Mutational analysis of a minibinder against a Knr4/Smi1-like protein

The target is a Knr4/Smi1-like domain-containing protein from Burkholderiaceae, and the starting design is a 65-residue minibinder. All structures and effects on binding described here are computed from modelled complexes, not measured.

Target sequence: MLDKLTQLGAAPIDLPLKMKTQLLADLEAEVGPFPDDYRNLLLHFGGDIEFTSFIKFRTDEPSPWAAEDGTDALEILYGLVSKYGLSMFQMFETYKGRIPAGWIPIGEAPGGNQICLRIDASDGSQSVGFWDHESEVGPGLMPSGGGLTKIASSLGDFVSRLTREDPPENTPRAVKVDLQF

Starting design: MKVTLEFEGELTEEEYEQLEDVEYKIIKKLQELRKDYDGDKKEIKKLEEILAIVRQILKANYEKQ

Structure prediction before any mutation:
């Protein structure tokens, strides 16, 4: 799992193991215990898990956002710290009460959709799901299936599905970006 | 905030870094807008479209830096 992410361009941040261990302990105190493989992933990278190319993956169930070839895309996996304000702490708080209980956001797909990990199964099983942010029906309300579609049966299985996608051949040669907030 | 960036052809190192800063600011703004269920959906959609273009350009130019 770690080697696959490294091959796709992810790199660990320069943060002491003692600090990462404390941040992880604080996170698990807030969220609940994580599976060993996810804990190891967070300790290895520490921060934002980003890629050098577009990343796509196949899912067990088609998401509402899937491309014509049936794949979804991955933008980032969250870490213990983030230069963007997208740490596990912040993303858990942002989506608490919106993503179904027992699931946590671990990464982002295009459009603000969330890649989620189920951590509360009584048999210790995992599941990785795609959360459709447009499925929300209102405060305190839950859409059918909680807005989740199944990606994979484990984090390891999910990571094994990640592949590079070539950049579009018609990337703009001239760009004007005009942003007003 | 107003940010105007213009690029033609392959990005220089400085232009690439400027575009990375634009990506960062868009991500930060989107995170702010998404904190609430009822955030400004029109602004979110506009920023997501811009972010997609910015990311496309950055990834196409990564190997050239």
């Amino acid at each position: 799992m770690l080697d696959k992410l490294t091959q796709l361009g992810a790199a660990p941040i320069d943060l002491p193991l003692k600090m990462k261990t404390q941040l992880l302990a604080d996170l698990e105190a807030e969220v609940g215990p994580f599976p060993d493989d996810y804990r190891n992933l967070l300790l290895h990278f520490g921060g934002d898990i980003e890629f050098t190319s577009f990343i796509k993956f196949r899912t067990d169930e088609p998401s509402p956002w899937a491309a014509e070839d049936g794949t979804d895309a991955l933008e980032i996996l969250y870490g213990l710290v983030s230069k963007y304000g997208l740490s596990m702490f912040q993303m858990f708080e942002t989506y608490k009460g919106r993503i179904p209980a027992g699931w946590i956001p671990i990464g982002e797909a295009p459009g603000g959709n969330q890649i989620c990990l189920r951590i509360d199964a009584s048999d210790g099983s995992q599941s990785v799901g795609f959360w459709d942010h447009e499925s929300e029906v209102g405060p305190g309300l839950m859409p059918s299936g909680g807005g989740l579609t199944k990606i994979a049966s484990s984090l390891g299985d999910f990571v094994s599905r990640l592949t590079r996608e070539d950049p579009p051949e018609n990337t703009p040669r001239a760009v004007k970006v005009d942003l007003q907030f | 905030m107003k940010v105007t960036l213009e690029f033609e052809g392959e990005l220089t190192e400085e232009e690439y870094e400027q575009l990375e800063d634009v990506e960062y600011k868009i991500i930060k703004k989107l995170q702010e807008l998404r904190k609430d269920y009822d955030g400004d959906k029109k602004e979110i959609k506009k920023l997501e479209e811009i972010l997609a273009i910015v990311r496309q350009i950055l990834k196409a130019n990564y190997e050239k830096q």

The binder consists of one strand and two helices. Its strand, extending from M1 to the loop at G9, forms backbone hydrogen bonds along the target's C-terminal segment, R173 to F181. The first helix lies against target Y84 and L86, and its R34 reaches target R98, E108 and G111. The second helix runs past target G111 and E75 towards T52, S53 and F54. Each variant is compared with the parent sequence, the best design up to that point.

1. The binder with E6D+R34A+I50V should bind the target far less avidly than the parent sequence, and is discarded. No reliable complex is predicted. Alanine cannot reproduce the salt bridge from binder R34 to target E108, or its hydrogen bond to the backbone of target G111. The other mutations shorten side chains that rest against target K176 and L179. Losing the arginine is a plausible cause, although its effect is not isolated.

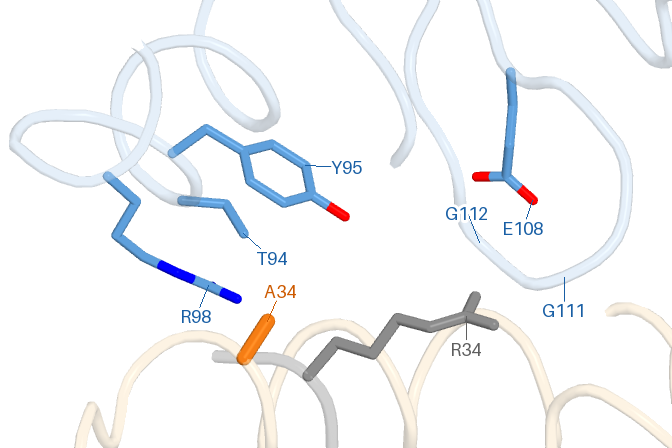
R34A near target R98, E108 and G111, with the old side chain in gray, the new one in orange and target residues in blue. Each close-up shows one of several predicted models, with close polar atoms joined by dashes; the text counts only contacts that most of the models share.

2. For V3I+E6D+A52I, the model expects binding to rise, and this variant becomes the parent sequence. Binder I3 keeps the backbone hydrogen bond to target L179 and adds side-chain contact with L179 and F181. I52 reaches target P110, whereas alanine had no consistent partner. Binder K45 also gains a salt bridge to target E134, and binder E48 a hydrogen bond to target H133. The added nonpolar contact probably helps. D6 only grazes the target, but its presence suggests that E6D alone does not account for the first variant's loss.

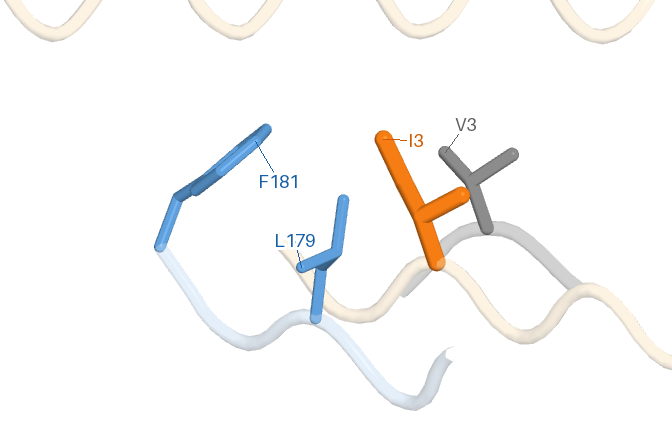
V3I beside target L179 and F181.

3. Our model suggests that R34P+E43D severely hinders recognition of the target, so the parent sequence stands. The binder's position becomes uncertain. Proline removes the salt bridge to target E108 and may distort the helix where the binder backbone bonds to target R98. Since binder E43 hardly contacts the target, R34P is the likelier cause.

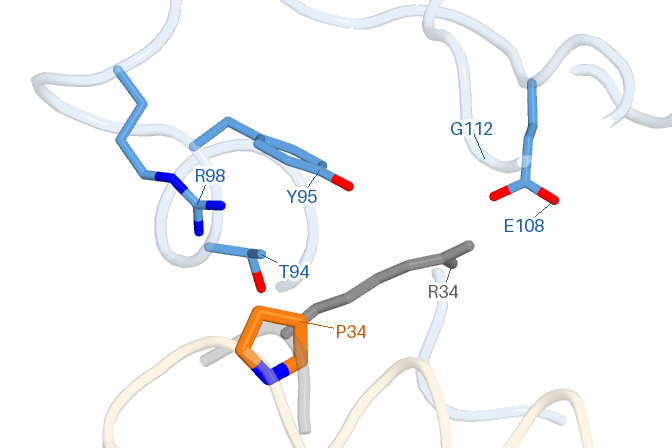
R34P near target R98 and E108, with the variant superposed on the parent's pose.

4. When introduced into this binder, E10D+I57V is predicted to improve binding, and both mutations are carried forward. Binder D10 forms a salt bridge with target R173 that glutamate did not, perhaps because the shorter side chain holds its charge in a better position. Binder V57 keeps contact with target P172 but loses V175, while neighbouring Q56 also meets P172. The new ion pair is the most evident explanation, though the mutations are not separated.

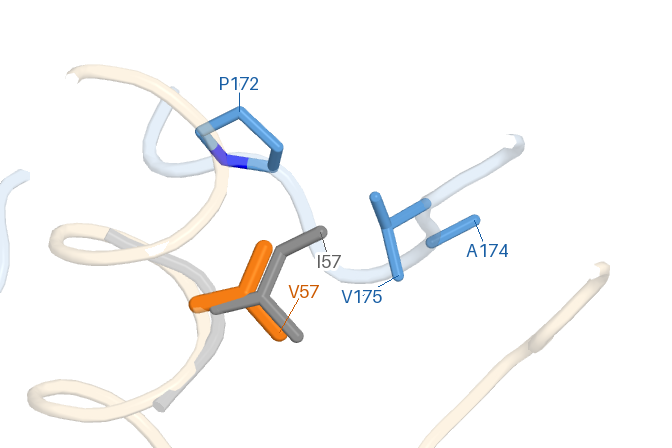
I57V beside target P172, A174 and V175.

5. The binder with L5V+I53E+A60V should bind more avidly than the parent sequence, and replaces it. Valine suits a β-strand, and binder V5 adds side-chain contact with target V177 to the existing backbone bond. Binder V60 touches target F54 and T171 as well as P167, the only partner of alanine. E53 gives up the isoleucine's contact with target P172, and binder V57 shifts from P172 to V175. The closer fit of the new valines appears to outweigh the contact lost.

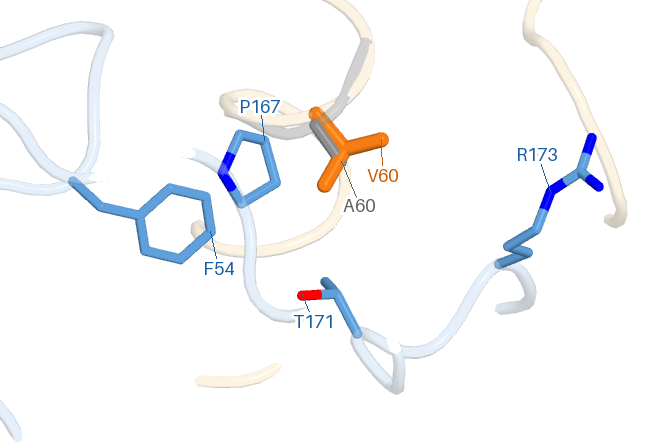
A60V among target F54, P167 and T171.

6. For E43R+V54E, the model expects binding to fall sharply, and neither mutation is kept. No dependable binding mode emerges. In the parent, binder E43 only brushes target F181, and binder V54 only brushes target V175 and V177, so lost contacts explain little. Glutamate at position 54 may place a charge in nonpolar surroundings, disturbing the interface or the binder's own core.

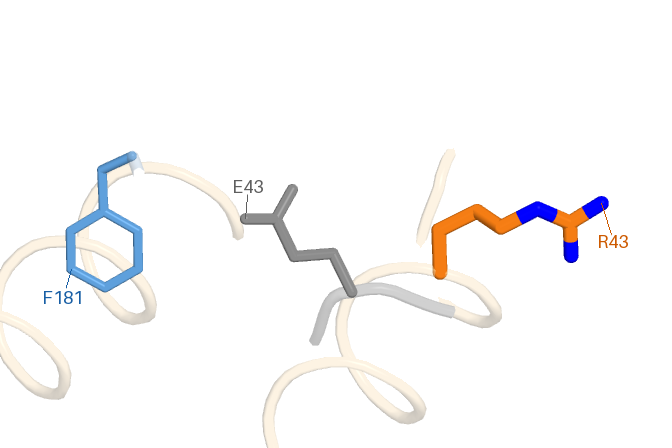
E43R near target F181, with the variant overlaid on the parent's pose.

7. Our model suggests that K46Q+E48F greatly weakens recognition, and the variant is rejected. The complex cannot be modelled with confidence. Binder K46 has little contact with target L179, but E48 sits against target G111 and hydrogen-bonds to H133. Phenylalanine cannot make that bond and may be too bulky for the site, even though it removes a negative charge near target E134.

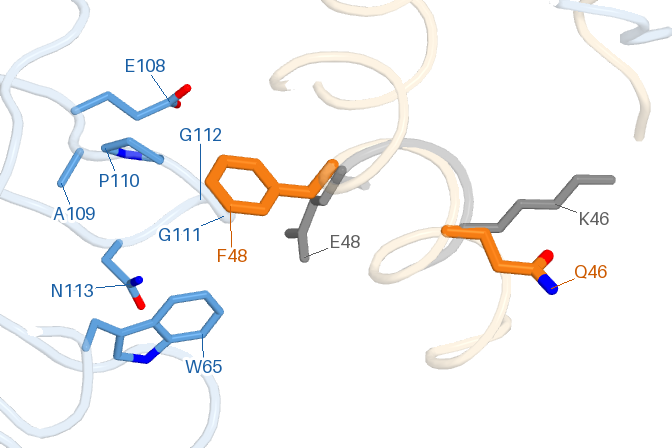
E48F, from the K46Q+E48F variant placed on the parent's pose, near target E108, P110, G111 and G112.

8. When introduced into this binder, D6E+Q31N+Y62H has no appreciable effect on predicted binding, and the parent sequence is retained. Either acidic residue at binder position 6 lies against target K176. N31 exchanges the glutamine's hydrogen bond to the backbone of target G85 for contact with L86, while H62 stays against target T52 and adds a hydrogen bond to it. These positions seem tolerant, although small gains and losses could cancel.

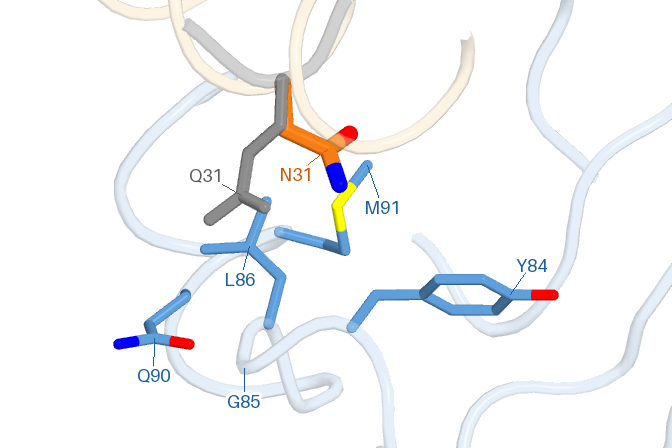
Q31N beside target Y84, G85 and L86.

9. The binder with K45N+E48L should bind far less avidly than the parent sequence, and is set aside. The model cannot place it reliably. Asparagine lacks the charge with which binder K45 pairs with target E134, and leucine cannot replace the hydrogen bond from binder E48 to target H133. Leucine is smaller than phenylalanine, so the recurring loss points to missing polarity more than to bulk alone.

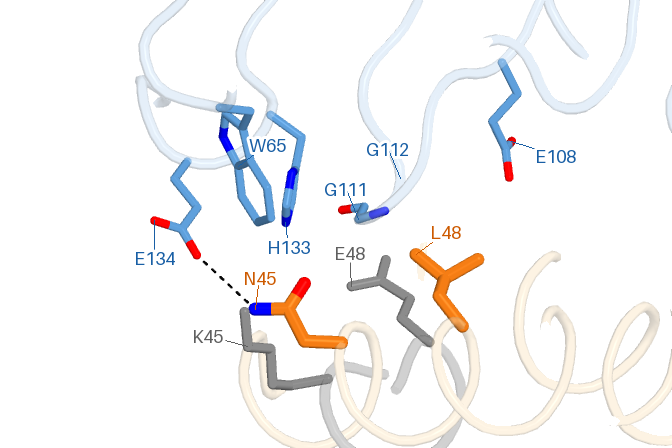
K45N+E48L near target G111, H133 and E134.

10. For I3F+T4S+K59N, the model expects a steep fall in binding, leaving the parent sequence in place. No well-defined complex results. Binder I3 fits against target V177 and F181, where an aromatic ring may crowd the paired strands. Binder K59 extends along target T52, S53 and F54 and forms a salt bridge with E75, which requires a length and charge that asparagine lacks. Either mutation could be responsible, whereas T4 contributes little direct contact.

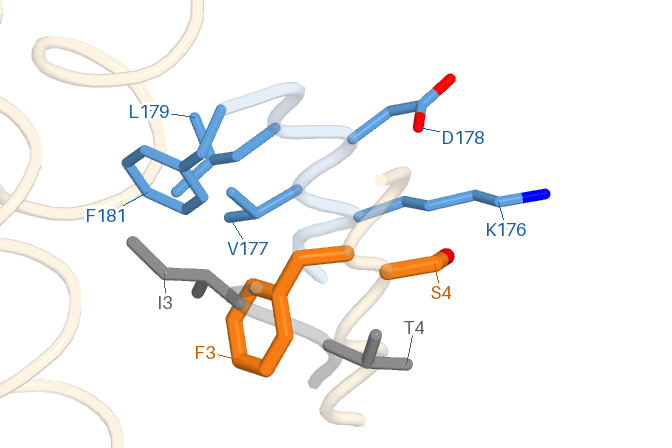
I3F+T4S opposite the target strand from K176 to F181.

11. Our model suggests that M1G+Y24V leaves recognition essentially unchanged, and it is not adopted. Binder G1 loses side-chain contact with target F181 but preserves the backbone hydrogen bond, which needs no side chain. V24 still meets target Y84, suggesting that an aromatic ring is unnecessary there. Binder Q31 switches its hydrogen bond from target G85 to T94.

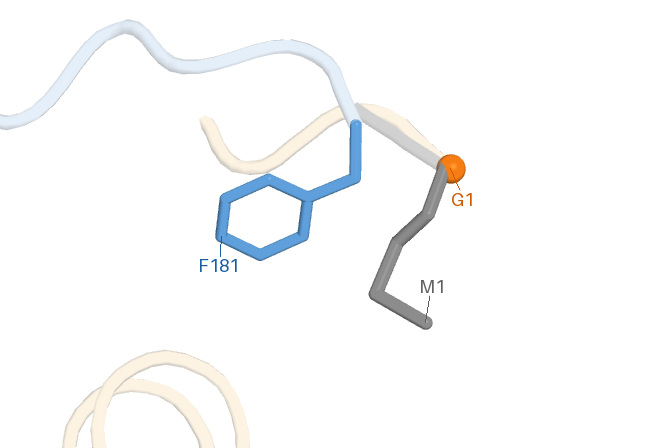
M1G next to target F181.

12. When introduced into this binder, I3V+E48I is predicted to impair binding severely, and is not carried forward. The model finds no convincing arrangement of the chains. Valine offers less surface to target V177 and F181, but earlier designs dock with V3. Suspicion therefore falls mainly on E48I, another nonpolar replacement unable to bond to target H133, although position 48 is never mutated alone.

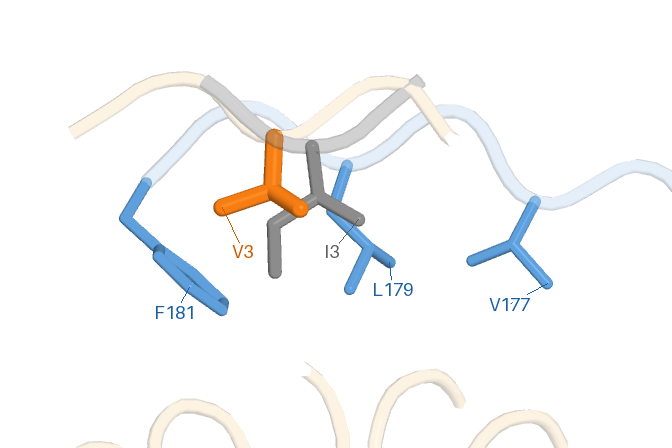
I3V beside target V177, L179 and F181.

13. The binder with I3V+L19F+K35R should bind less avidly than the parent sequence, which is kept. A complex still forms in the model, but the strand appears to slip out of register. Binder V3 bonds to the backbone of target D178 instead of L179, and binder M1 and G9 lose their bonds to target F181 and R173. F19 also loses the leucine's contact with target V175, while position 35 remains marginal. The smaller residue at position 3, the bulkier one at 19, or both may cause the shift.

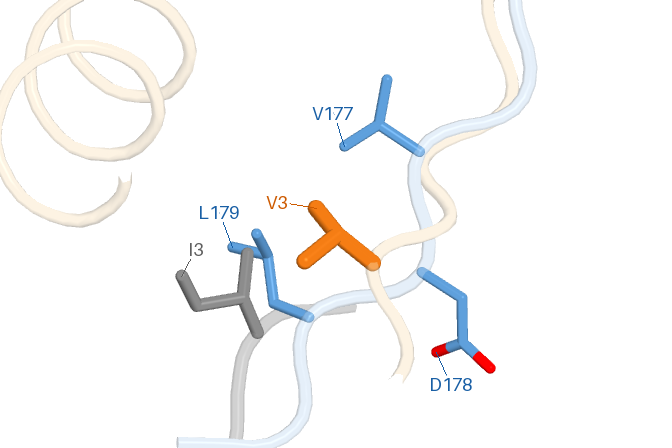
I3V near target V177, D178 and L179, with the parent superposed on the variant's pose.

14. For Y24F+K28V+K42E, the model expects binding to hold roughly steady, so the parent sequence remains. Binder F24 touches target K83 as well as Y84, V28 largely withdraws from Y84, and position 42 has no stable target partner with either charge. The binder surface facing target Y84 again appears permissive.

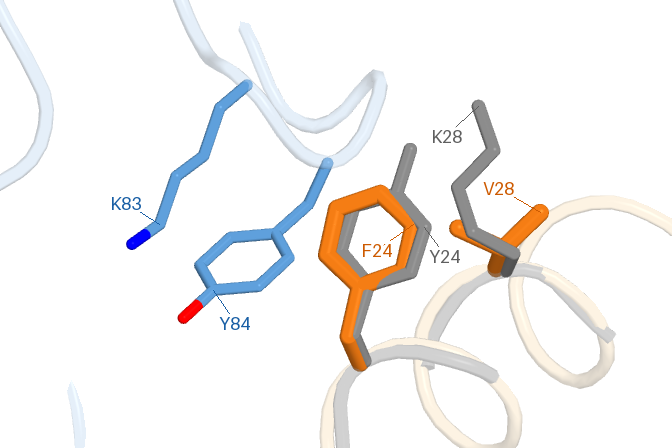
Y24F+K28V beside target K83 and Y84.

15. Our model suggests that T4E+E23K enhances recognition, and this variant becomes the parent sequence. Binder E23 lies close to the similarly charged target E50, and lysine converts this unfavourable pairing into a salt bridge. Binder R55 also regains a salt bridge with target E75. Because E4 brings a negative charge near target D178, the gain more plausibly comes from the charge reversal at position 23.

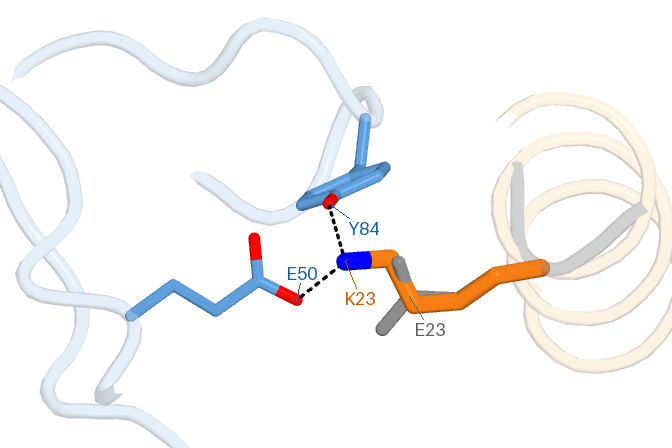
E23K near target E50 and Y84.

16. When introduced into this binder, I3L+I26L has little or no effect on predicted binding, and the parent sequence is unchanged. Binder L3 keeps the backbone bond to target L179 and contacts L179 and F181, while L26 touches these residues only lightly. Binder E48 trades its hydrogen bond to target H133 for one to the backbone of G112. This suggests that position 48 benefits from a polar group but can use more than one partner.

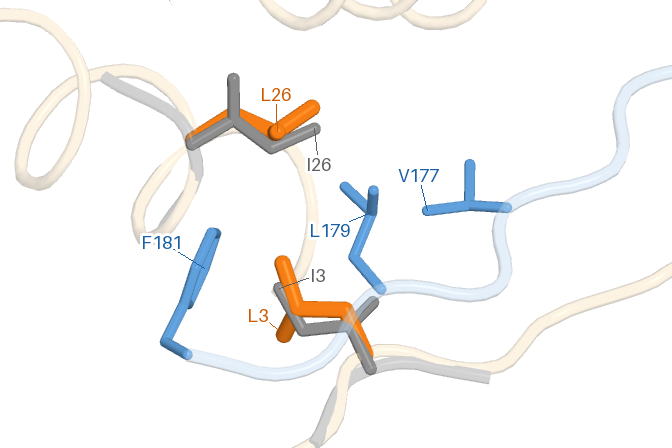
I3L+I26L facing target V177, L179 and F181.

The best design overall is variant 15, which carries V3I+T4E+L5V+E6D+E10D+E23K+A52I+I53E+I57V+A60V. Its interface is modelled with confidence, and it is predicted to bind far better than the starting design.

Final design: MKIEVDFEGDLTEEEYEQLEDVKYKIIKKLQELRKDYDGDKKEIKKLEEILIEVRQVLKVNYEKQ

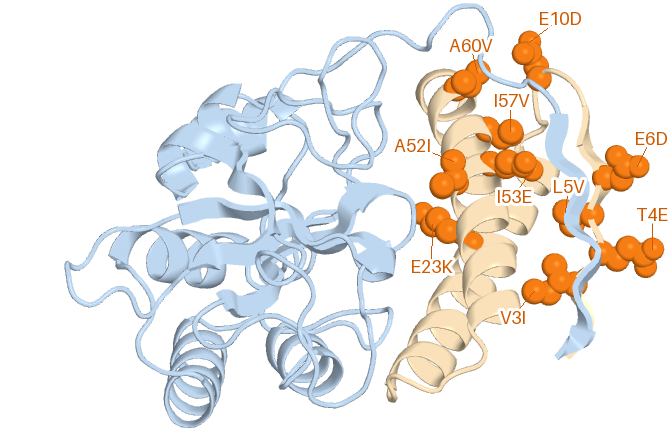
The final complex, with the target in pale blue, the binder in pale orange and side chains that differ from the start as orange spheres.

The predictions favor a binder strand paired in register with target R173 to F181, with nonpolar side chains covering target V175, V177, L179 and F181. Isoleucine or leucine suits binder position 3, valine suits 5, and phenylalanine is retained at 7. On the second helix, I52 against target P110 and V60 against target F54, P167 and T171 accompany predicted gains. Around these contacts, the models favor complementary charges: binder D10 with target R173, K23 with target E50, R34 with target E108, K45 with target E134, and R55 and K59 with target E75. Glutamate at binder position 48 supplies a hydrogen bond near target G112 and H133. Binder positions 1, 6, 24, 28, 31, 42 and 62 tolerate the substitutions tried.

The predictions argue against replacing binder R34 or making position 48 nonpolar. More tentatively, they disfavor phenylalanine at 3 or 19, a charge at 54, and removal of the lysines at 45 and 59. Because every variant combines mutations, each of these preferences remains an inference.